# Designing a minibinder against a Haloarcula DUF5666 domain-containing protein

Target sequence: MKRRTVLAGVVPFLQVGRWLDQLLLVNQGEIVQKRFVGIAEGETTEITVTDDDGTTVSSEHEGQLGQSPAEISPEVATSLRERYDSIRFHVTVNHHNDSPKVFGRTGTIEYQTSRTLYSGIAVGDHISFQTSLLNANSIISLSCLANEKESLQRRCRVGVEDPTAE

Starting binder sequence: MSEAEQKLARLEELSRQMRETWKQLVAVHERKVALEENNNDITDEIYAEDRRLSFRYIALFKDYVITFLQWLALQ

Backbone model:
Amino acid sequence: MKRRTVLAGVVPFLQVGRWLDQLLLVNQGEIVQKRFVGIAEGETTEITVTDDDGTTVSSEHEGQLGQSPAEISPEVATSLRERYDSIRFHVTVNHHNDSPKVFGRTGTIEYQTSRTLYSGIAVGDHISFQTSLLNANSIISLSCLANEKESLQRRCRVGVEDPTAE
Amino acid sequence: MSEAEQKLARLEELSRQMRETWKQLVAVHERKVALEENNNDITDEIYAEDRRLSFRYIALFKDYVITFLQWLALQ
């Protein structure tokens, strides 16, 4: 086997455990807003907006979203696709800023996510989550969910655990 | 084969797998764009595939970094 020139010239890594945790792209934060939007002919309609005061439903959709308008069932989503060219699910996260993060995000950022993830989280939840490697504004996975930050940090091990010594 | 040569062979294989995984991630991204252009939603299946491939890439990268540092220690 011949050595590859690229490997011989690459700068070595010095903080393996720390880099590996940061590379996992573990983000943590509190859900502060949810927005369900429809797009038709280039115009965006905010079908629902949920914050700590409750859920506001657009007048056009009053009574059409059921008893839990912050959760969108597959049936409701299918019905709305008859009216809109596309529908989108957004969650806004206020990130925990307690630990240094080389690749992590800080502050309050709005993400797009799937209907299922959108419906499974509520304003006030604390989440540990991963974004797409190709789109940092797309949440693809929740690794943990808790009702407060300390519970999340106690029960969720990704991104806050000591590196395994070897 | 020496231990150092074994590590370099492992690094080469990991690099190959990372490139293949990245190609699959690009394909998932292209599916997402095509679905959006055709007024289709991005399904939970596509989010799950993005997650699977993203975690696979991270695992391969962790193995690569560890193997590289082991190779460096043999120098």

The 75-residue binder has two helices joined by a loop. It starts out across a hydrophobic helical patch on the target (F13, V16, L20, L24), a target loop bearing L133 and L134, and strand residues around I140, with its own loop beside target R81. The structures are computed rather than measured, so every effect on binding is a prediction. Each mutant is compared with the baseline, the best design so far.

## 1. E36V, Y47F, Y57K and Y64L

Problem: Binder E36 grazes target R88 and Q112, while binder Y47 hydrogen-bonds to the backbone of target T113. Binder Y57 and Y64 rest on target L133 and L7, respectively. What follows from replacing all four?

Solution: The mutant is predicted to bind far more weakly, with no reliable pose, and is dropped. Losing the Y47 hydroxyl may contribute, but the mutations cannot be separated.

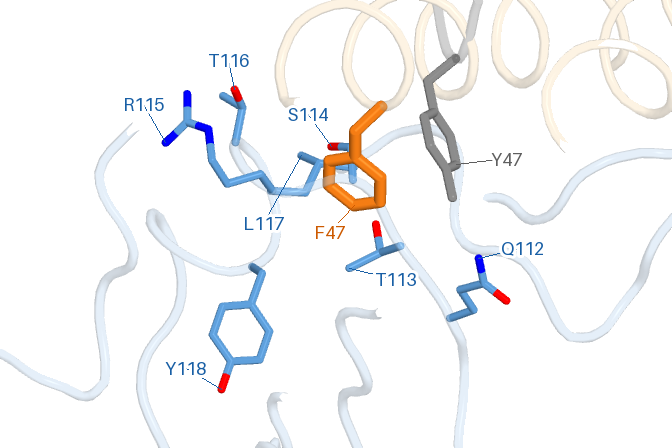
Y47F overlaid on the earlier pose, with the old side chain gray, the new one orange and target residues, including Q112, T113 and S114, blue. These views use one predicted model apiece and draw its polar contacts as dashes; the text follows the consensus of the predictions, so the two can differ.

## 2. E12Y and D41V

Problem: Binder E12, in helix 1, has no lasting target contact, while loop residue D41 forms a salt bridge with target R81. How do tyrosine and valine fare?

Solution: They are predicted to impair binding greatly, and the baseline stays. No dependable pose emerges, possibly because valine cannot pair with arginine's charge.

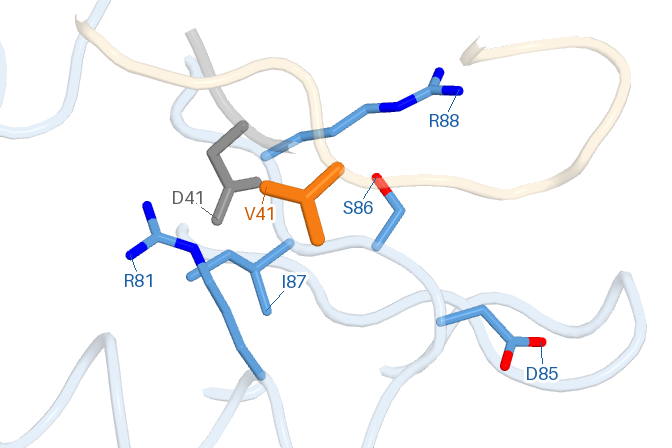
D41V beside target R81, S86 and I87.

## 3. N39Q and R51E

Problem: Binder loop residue N39 touches target D85, and R51 in helix 2 lies against target I140 and S141. What do a longer amide and a reversed charge do?

Solution: This pair is predicted to bind much more weakly and is discarded. Its placement is uncertain, though glutamate next to binder D50 may concentrate too much negative charge.

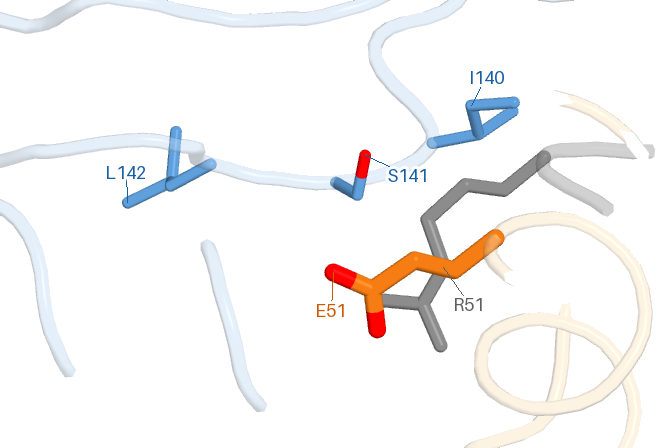
R51E near target I140, S141 and L142.

## 4. N39H and A73D

Problem: Binder N39 touches target D85, while A73, near the end of helix 2, has no steady partner. What happens with histidine and aspartate?

Solution: The mutant is predicted to bind more tightly and becomes the baseline. Binder H39 rests on target I39 and hydrogen-bonds through its backbone to target S86, while D73 only brushes target L7, A8 and F13. Elsewhere, binder V26 meets target L134, binder K62 meets target D21, and binder S54 bonds to the target L133 backbone. A better-seated loop may explain the gain, though neither mutation is tested alone.

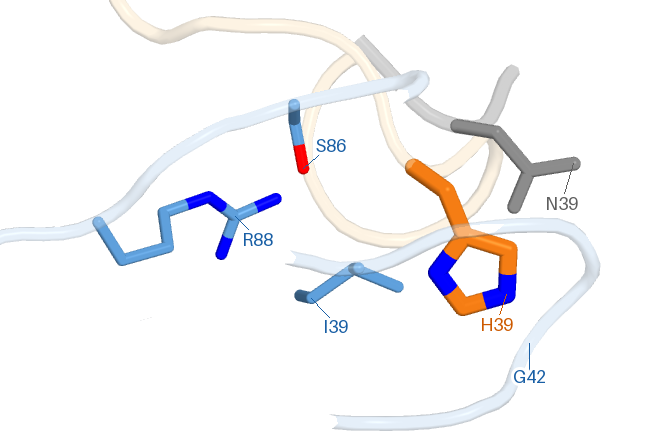
N39H near target I39 and S86, with the old binder overlaid on the new pose.

## 5. D44N and F61M

Problem: In binder helix 2, D44 hydrogen-bonds to target T116 and F61 leans on target L24. What comes of removing a charge and an aromatic ring?

Solution: The mutations are predicted to impair binding severely and are not kept. Without a trustworthy pose, the contacts offer no explanation.

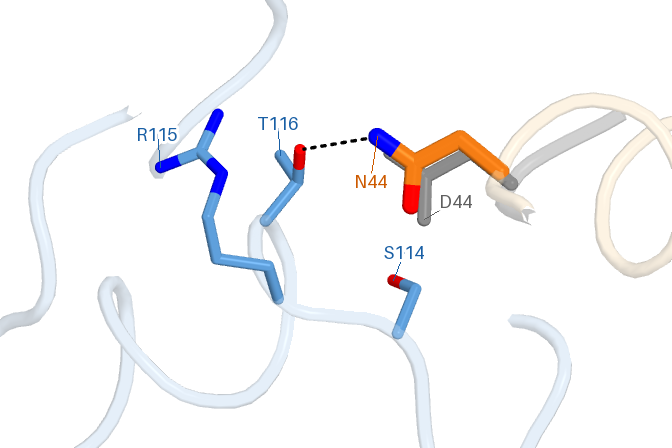
D44N beside target S114, R115 and T116.

## 6. D41S and Y47L

Problem: Binder D41 pairs with target R81 and bonds to the target I87 backbone. Binder Y47 hydrogen-bonds to target Q112 and the T113 backbone. How do smaller side chains compare?

Solution: The mutant is predicted to bind far more weakly, so the baseline holds. No clear pose results. Serine lacks the charge and leucine the hydroxyl, which plausibly weakens two polar anchors together.

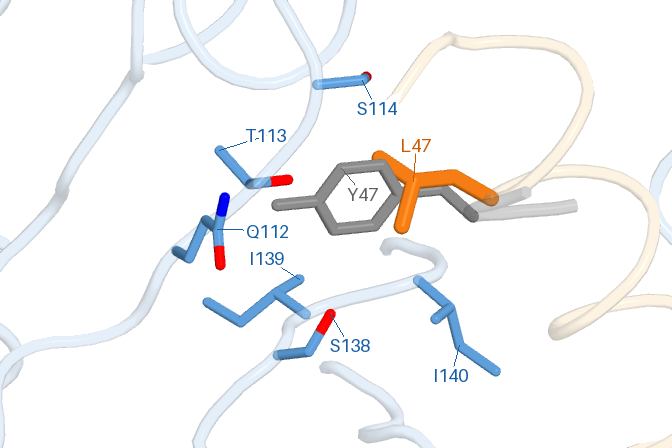
Y47L among target Q112, T113, S114 and I140.

## 7. D41I, Y57S, L69F and L72I

Problem: Binder D41 pairs with target R81. In helix 2, Y57 covers target L133, L69 touches target L7, F13 and V16, and L72 has no regular contact. What is the effect of changing them together?

Solution: The set is predicted to impair binding sharply and is dropped. The binder cannot be placed reliably, and losing the salt bridge or the cover over target L133 could be responsible.

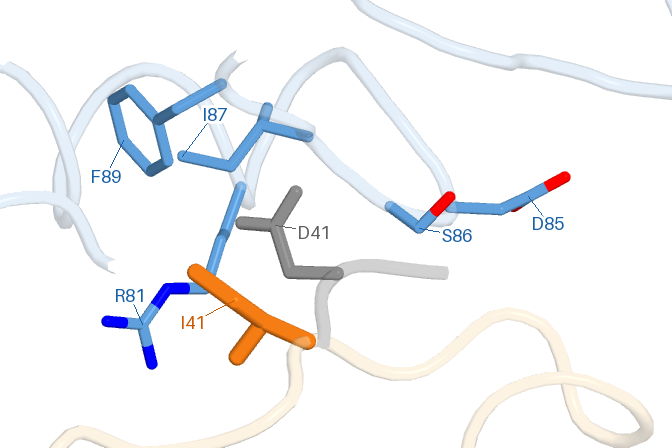
D41I near target R81, S86 and I87.

## 8. E36N and Q70W

Problem: Binder E36, late in helix 1, skims target R88 and Q112, while Q70 in helix 2 sits against target F13. What do asparagine and tryptophan change?

Solution: Together they are predicted to improve binding, and both enter the baseline. Binder N36 hydrogen-bonds to target R88 and W70 lies on target F13, although binder Y47 loses its bond to target Q112. The new hydrogen bond, the broader aromatic surface or both may outweigh that loss.

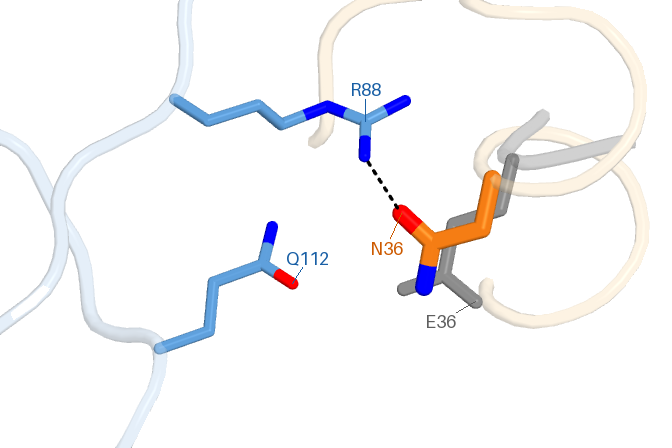
E36N beside target R88 and Q112.

## 9. S54F and L69F

Problem: In binder helix 2, S54 touches target L133 and bonds to its backbone, while L69 contacts target V16. What happens when both become phenylalanine?

Solution: The mutant is predicted to bind much more weakly and is set aside. It has no convincing pose. At position 54, phenylalanine cannot make serine's hydrogen bond and may crowd the target loop.

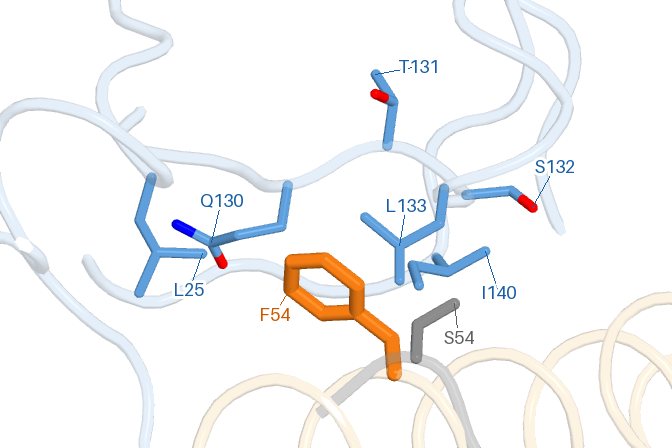
S54F overlaid on the earlier pose, near target S132, L133 and I140.

## 10. D41E and S54F

Problem: Binder D41 pairs with target R81, and binder S54 bonds to the target L133 backbone. How does a longer acid combine with phenylalanine?

Solution: The combination is predicted to impair binding greatly, leaving the baseline unchanged. The pose is again uncertain. Suspicion falls on S54F, shared with the previous mutant, though it is not isolated.

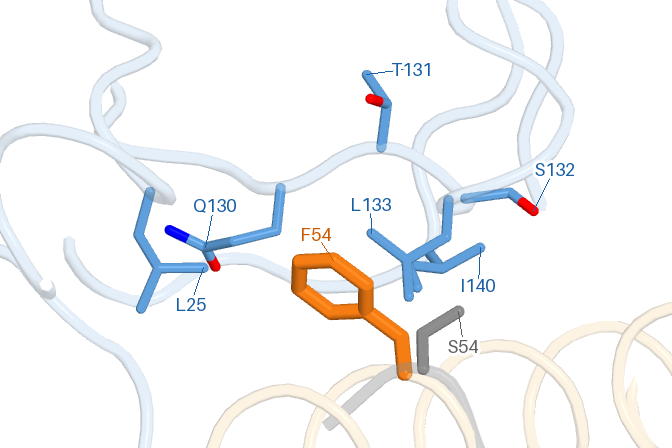
S54F superimposed on the earlier pose, beside target L25, Q130 and L133.

## 11. N40R and L69F

Problem: Binder loop residue N40 lightly contacts target D85, S86 and R88, and binder L69 rests on target V16. What do larger side chains do here?

Solution: The mutant is predicted to bind about as tightly as the baseline and is not adopted. Binder R40 still only grazes the same residues, F69 meets target F13, and N36 gains a backbone hydrogen bond to target R88. L69F appears tolerable, which further implicates S54F in mutant 9.

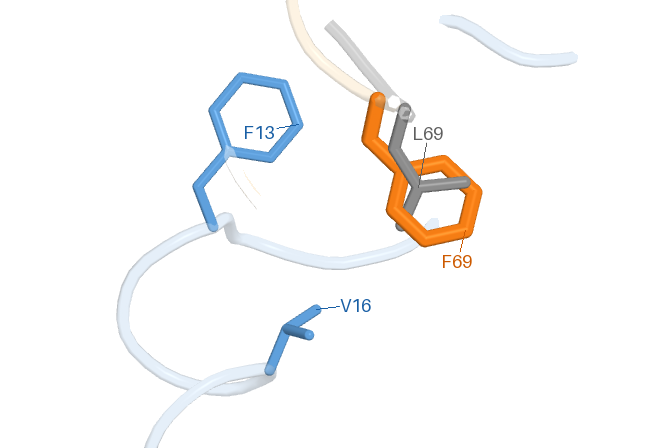
L69F beside target F13 and V16.

## 12. K32W, N40R, D41E and D63E

Problem: Binder K32, in helix 1, hydrogen-bonds to target S138. In the binder loop, N40 brushes target D85, S86 and R88, and D41 pairs with target R81. Binder D63 has no steady contact. How does this set fare?

Solution: It is predicted to bind more tightly, and all four mutations carry forward. Binder W32 lies against target Q112 and N135, the R40 backbone bonds to target S86 and R88, E41 keeps aspartate's contacts, and E63 remains unengaged. Binder H29 gains target N135, while binder D44 and R51 lose target T116 and S141, respectively. Broader packing and firmer backbone pairing may explain the result, but no single mutation can be credited.

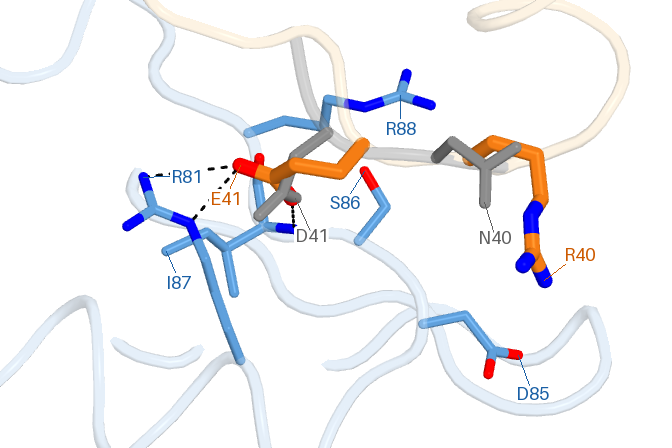
D41E and N40R beside target R81, S86, I87 and R88.

## 13. L25W, H39M, F55W and L74F

Problem: Binder L25, in helix 1, touches target L133 and L134, and binder H39 touches target I39. In helix 2, F55 sits on target Q130, S141 and V160, while L74 has no stable partner. What do three larger side chains and a methionine do?

Solution: They are predicted to impair binding severely and are rejected. Binder W25 keeps leucine's partners and M39 adds target G42, but W55 only skims target Q130 and S141. Binder V26 loses target L134, and binder S54 loses target L133. The tryptophans may be pushing the helices off this target loop.

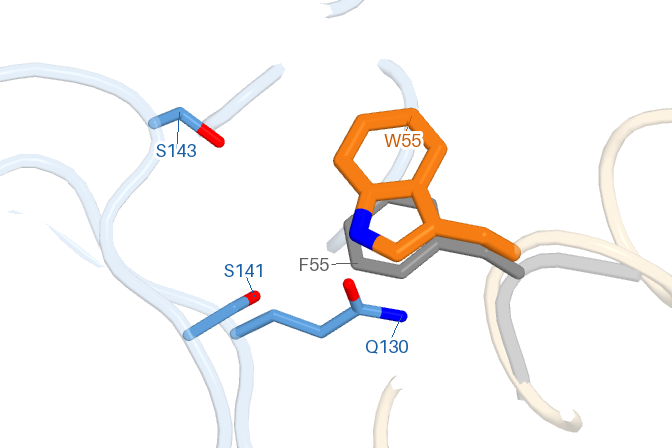
F55W near target Q130, S141 and S143, with the old binder overlaid on the new pose.

## 14. V26A, R51F, S54N and W70Q

Problem: Binder V26, R51, S54 and W70 contact target L134, I140, L133 and F13, respectively. What follows from changing them all?

Solution: The mutant is predicted to bind far more weakly, and the baseline stands. No reliable pose shows why, though A26 and Q70 offer less nonpolar surface and N54 may not fit where serine does.

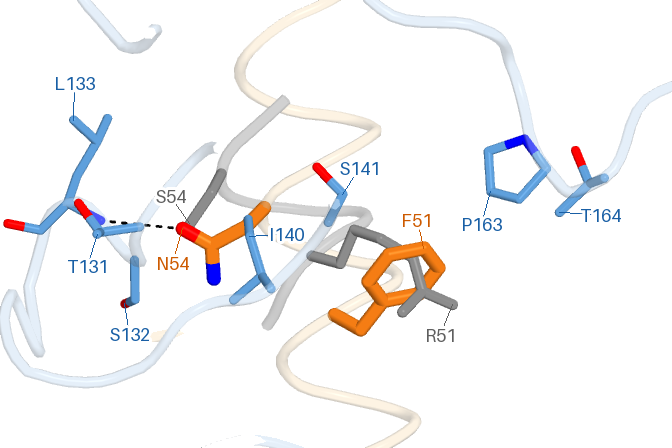
S54N and R51F near target S132, L133 and I140.

## 15. W32Y, E41W, A59K and F61L

Problem: Binder W32 lies on target Q112 and N135, and binder E41 pairs with target R81. In helix 2, A59 has no steady contact and F61 meets target L24. How do their replacements compare?

Solution: They are predicted to impair binding and are not kept. Binder Y32 hydrogen-bonds to target Q112 and N135. Binder W41 rests on target R81, S86 and I87 and bonds to the target D85 backbone, while binder K59 and L61 only graze target V160 and L24, respectively. The lost salt bridge and thinner packing at position 61 may outweigh the new bonds.

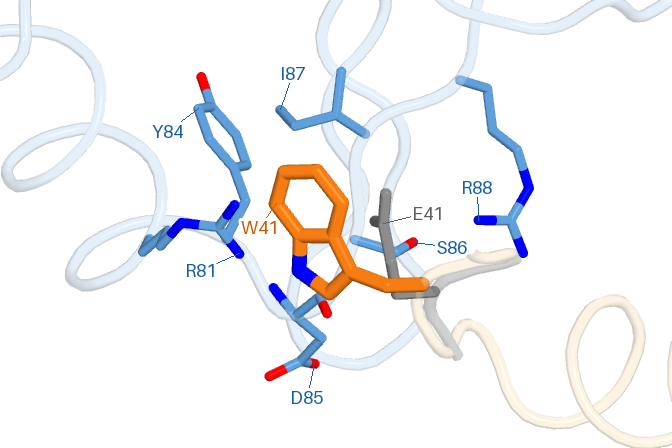
E41W among target R81, D85, S86 and I87.

## 16. E3D and E41D

Problem: Binder E3, early in helix 1, has no lasting contact, while binder E41 pairs with target R81 and bonds to the target I87 backbone. What happens when both acids are shortened?

Solution: The mutant is predicted to bind much more weakly, lacks a dependable pose and is dropped. Aspartate serves at position 41 in earlier baselines, so the contacts do not explain this. The altered loop may need glutamate's reach, or E3D may contribute.

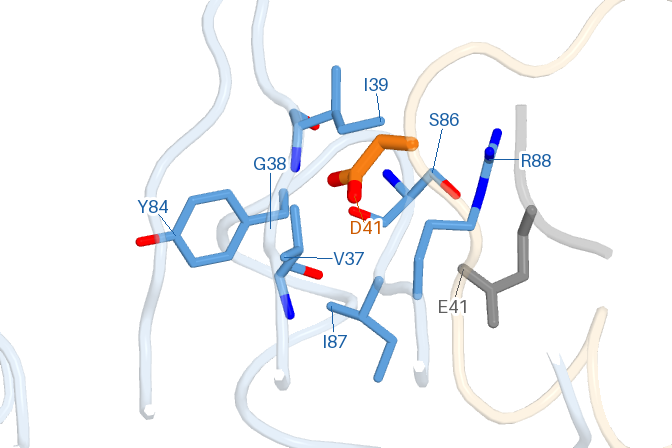
E41D overlaid on the earlier pose, near target I39, S86 and I87.

## What this target wants

The best design is mutant 12, which is predicted to bind far more tightly than the start. It carries K32W, E36N, N39H, N40R, D41E, D63E, Q70W and A73D.

Final sequence: MSEAEQKLARLEELSRQMRETWKQLVAVHERWVALNENHREITDEIYAEDRRLSFRYIALFKEYVITFLWWLDLQ

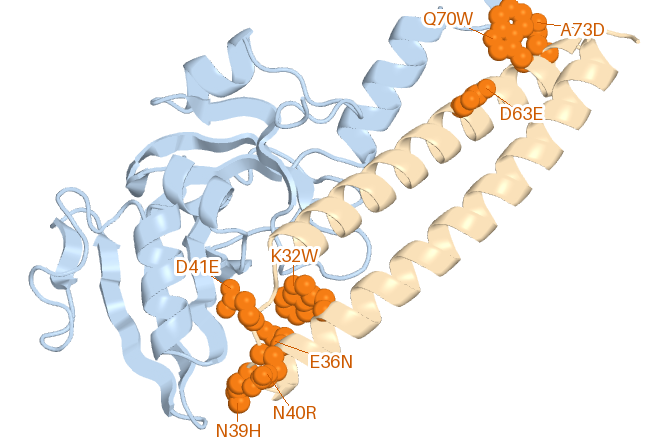
The final complex, with the target pale blue, the binder pale orange and side chains that differ from the start as orange spheres.

The predictions favor nonpolar and aromatic cover over two patches. Binder W22, L25, V26, H29, Y57 and I58 surround target L133 and L134, while binder F61, V65, I66, L69 and W70 follow the target helix from F13 to L24. Binder W32 adds a ring against target Q112 and N135, as F55 does against target Q130, S141 and V160.

They also favor well-placed polar groups. Binder E41 and K62 form salt bridges with target R81 and D21, while binder N36 and the R40 backbone engage the target strand around R88, with binder H39 on target I39 nearby. Binder Y47, D50 and the small S54 hydrogen-bond to target T113, S132 and L133, respectively.

The predictions disfavor removing the acid at binder position 41 or shortening it in the final loop, replacing Y47, R51, Y57 or F61, and adding bulk at 54 or 55. Because every mutant combines several mutations, these position-by-position preferences remain inferences.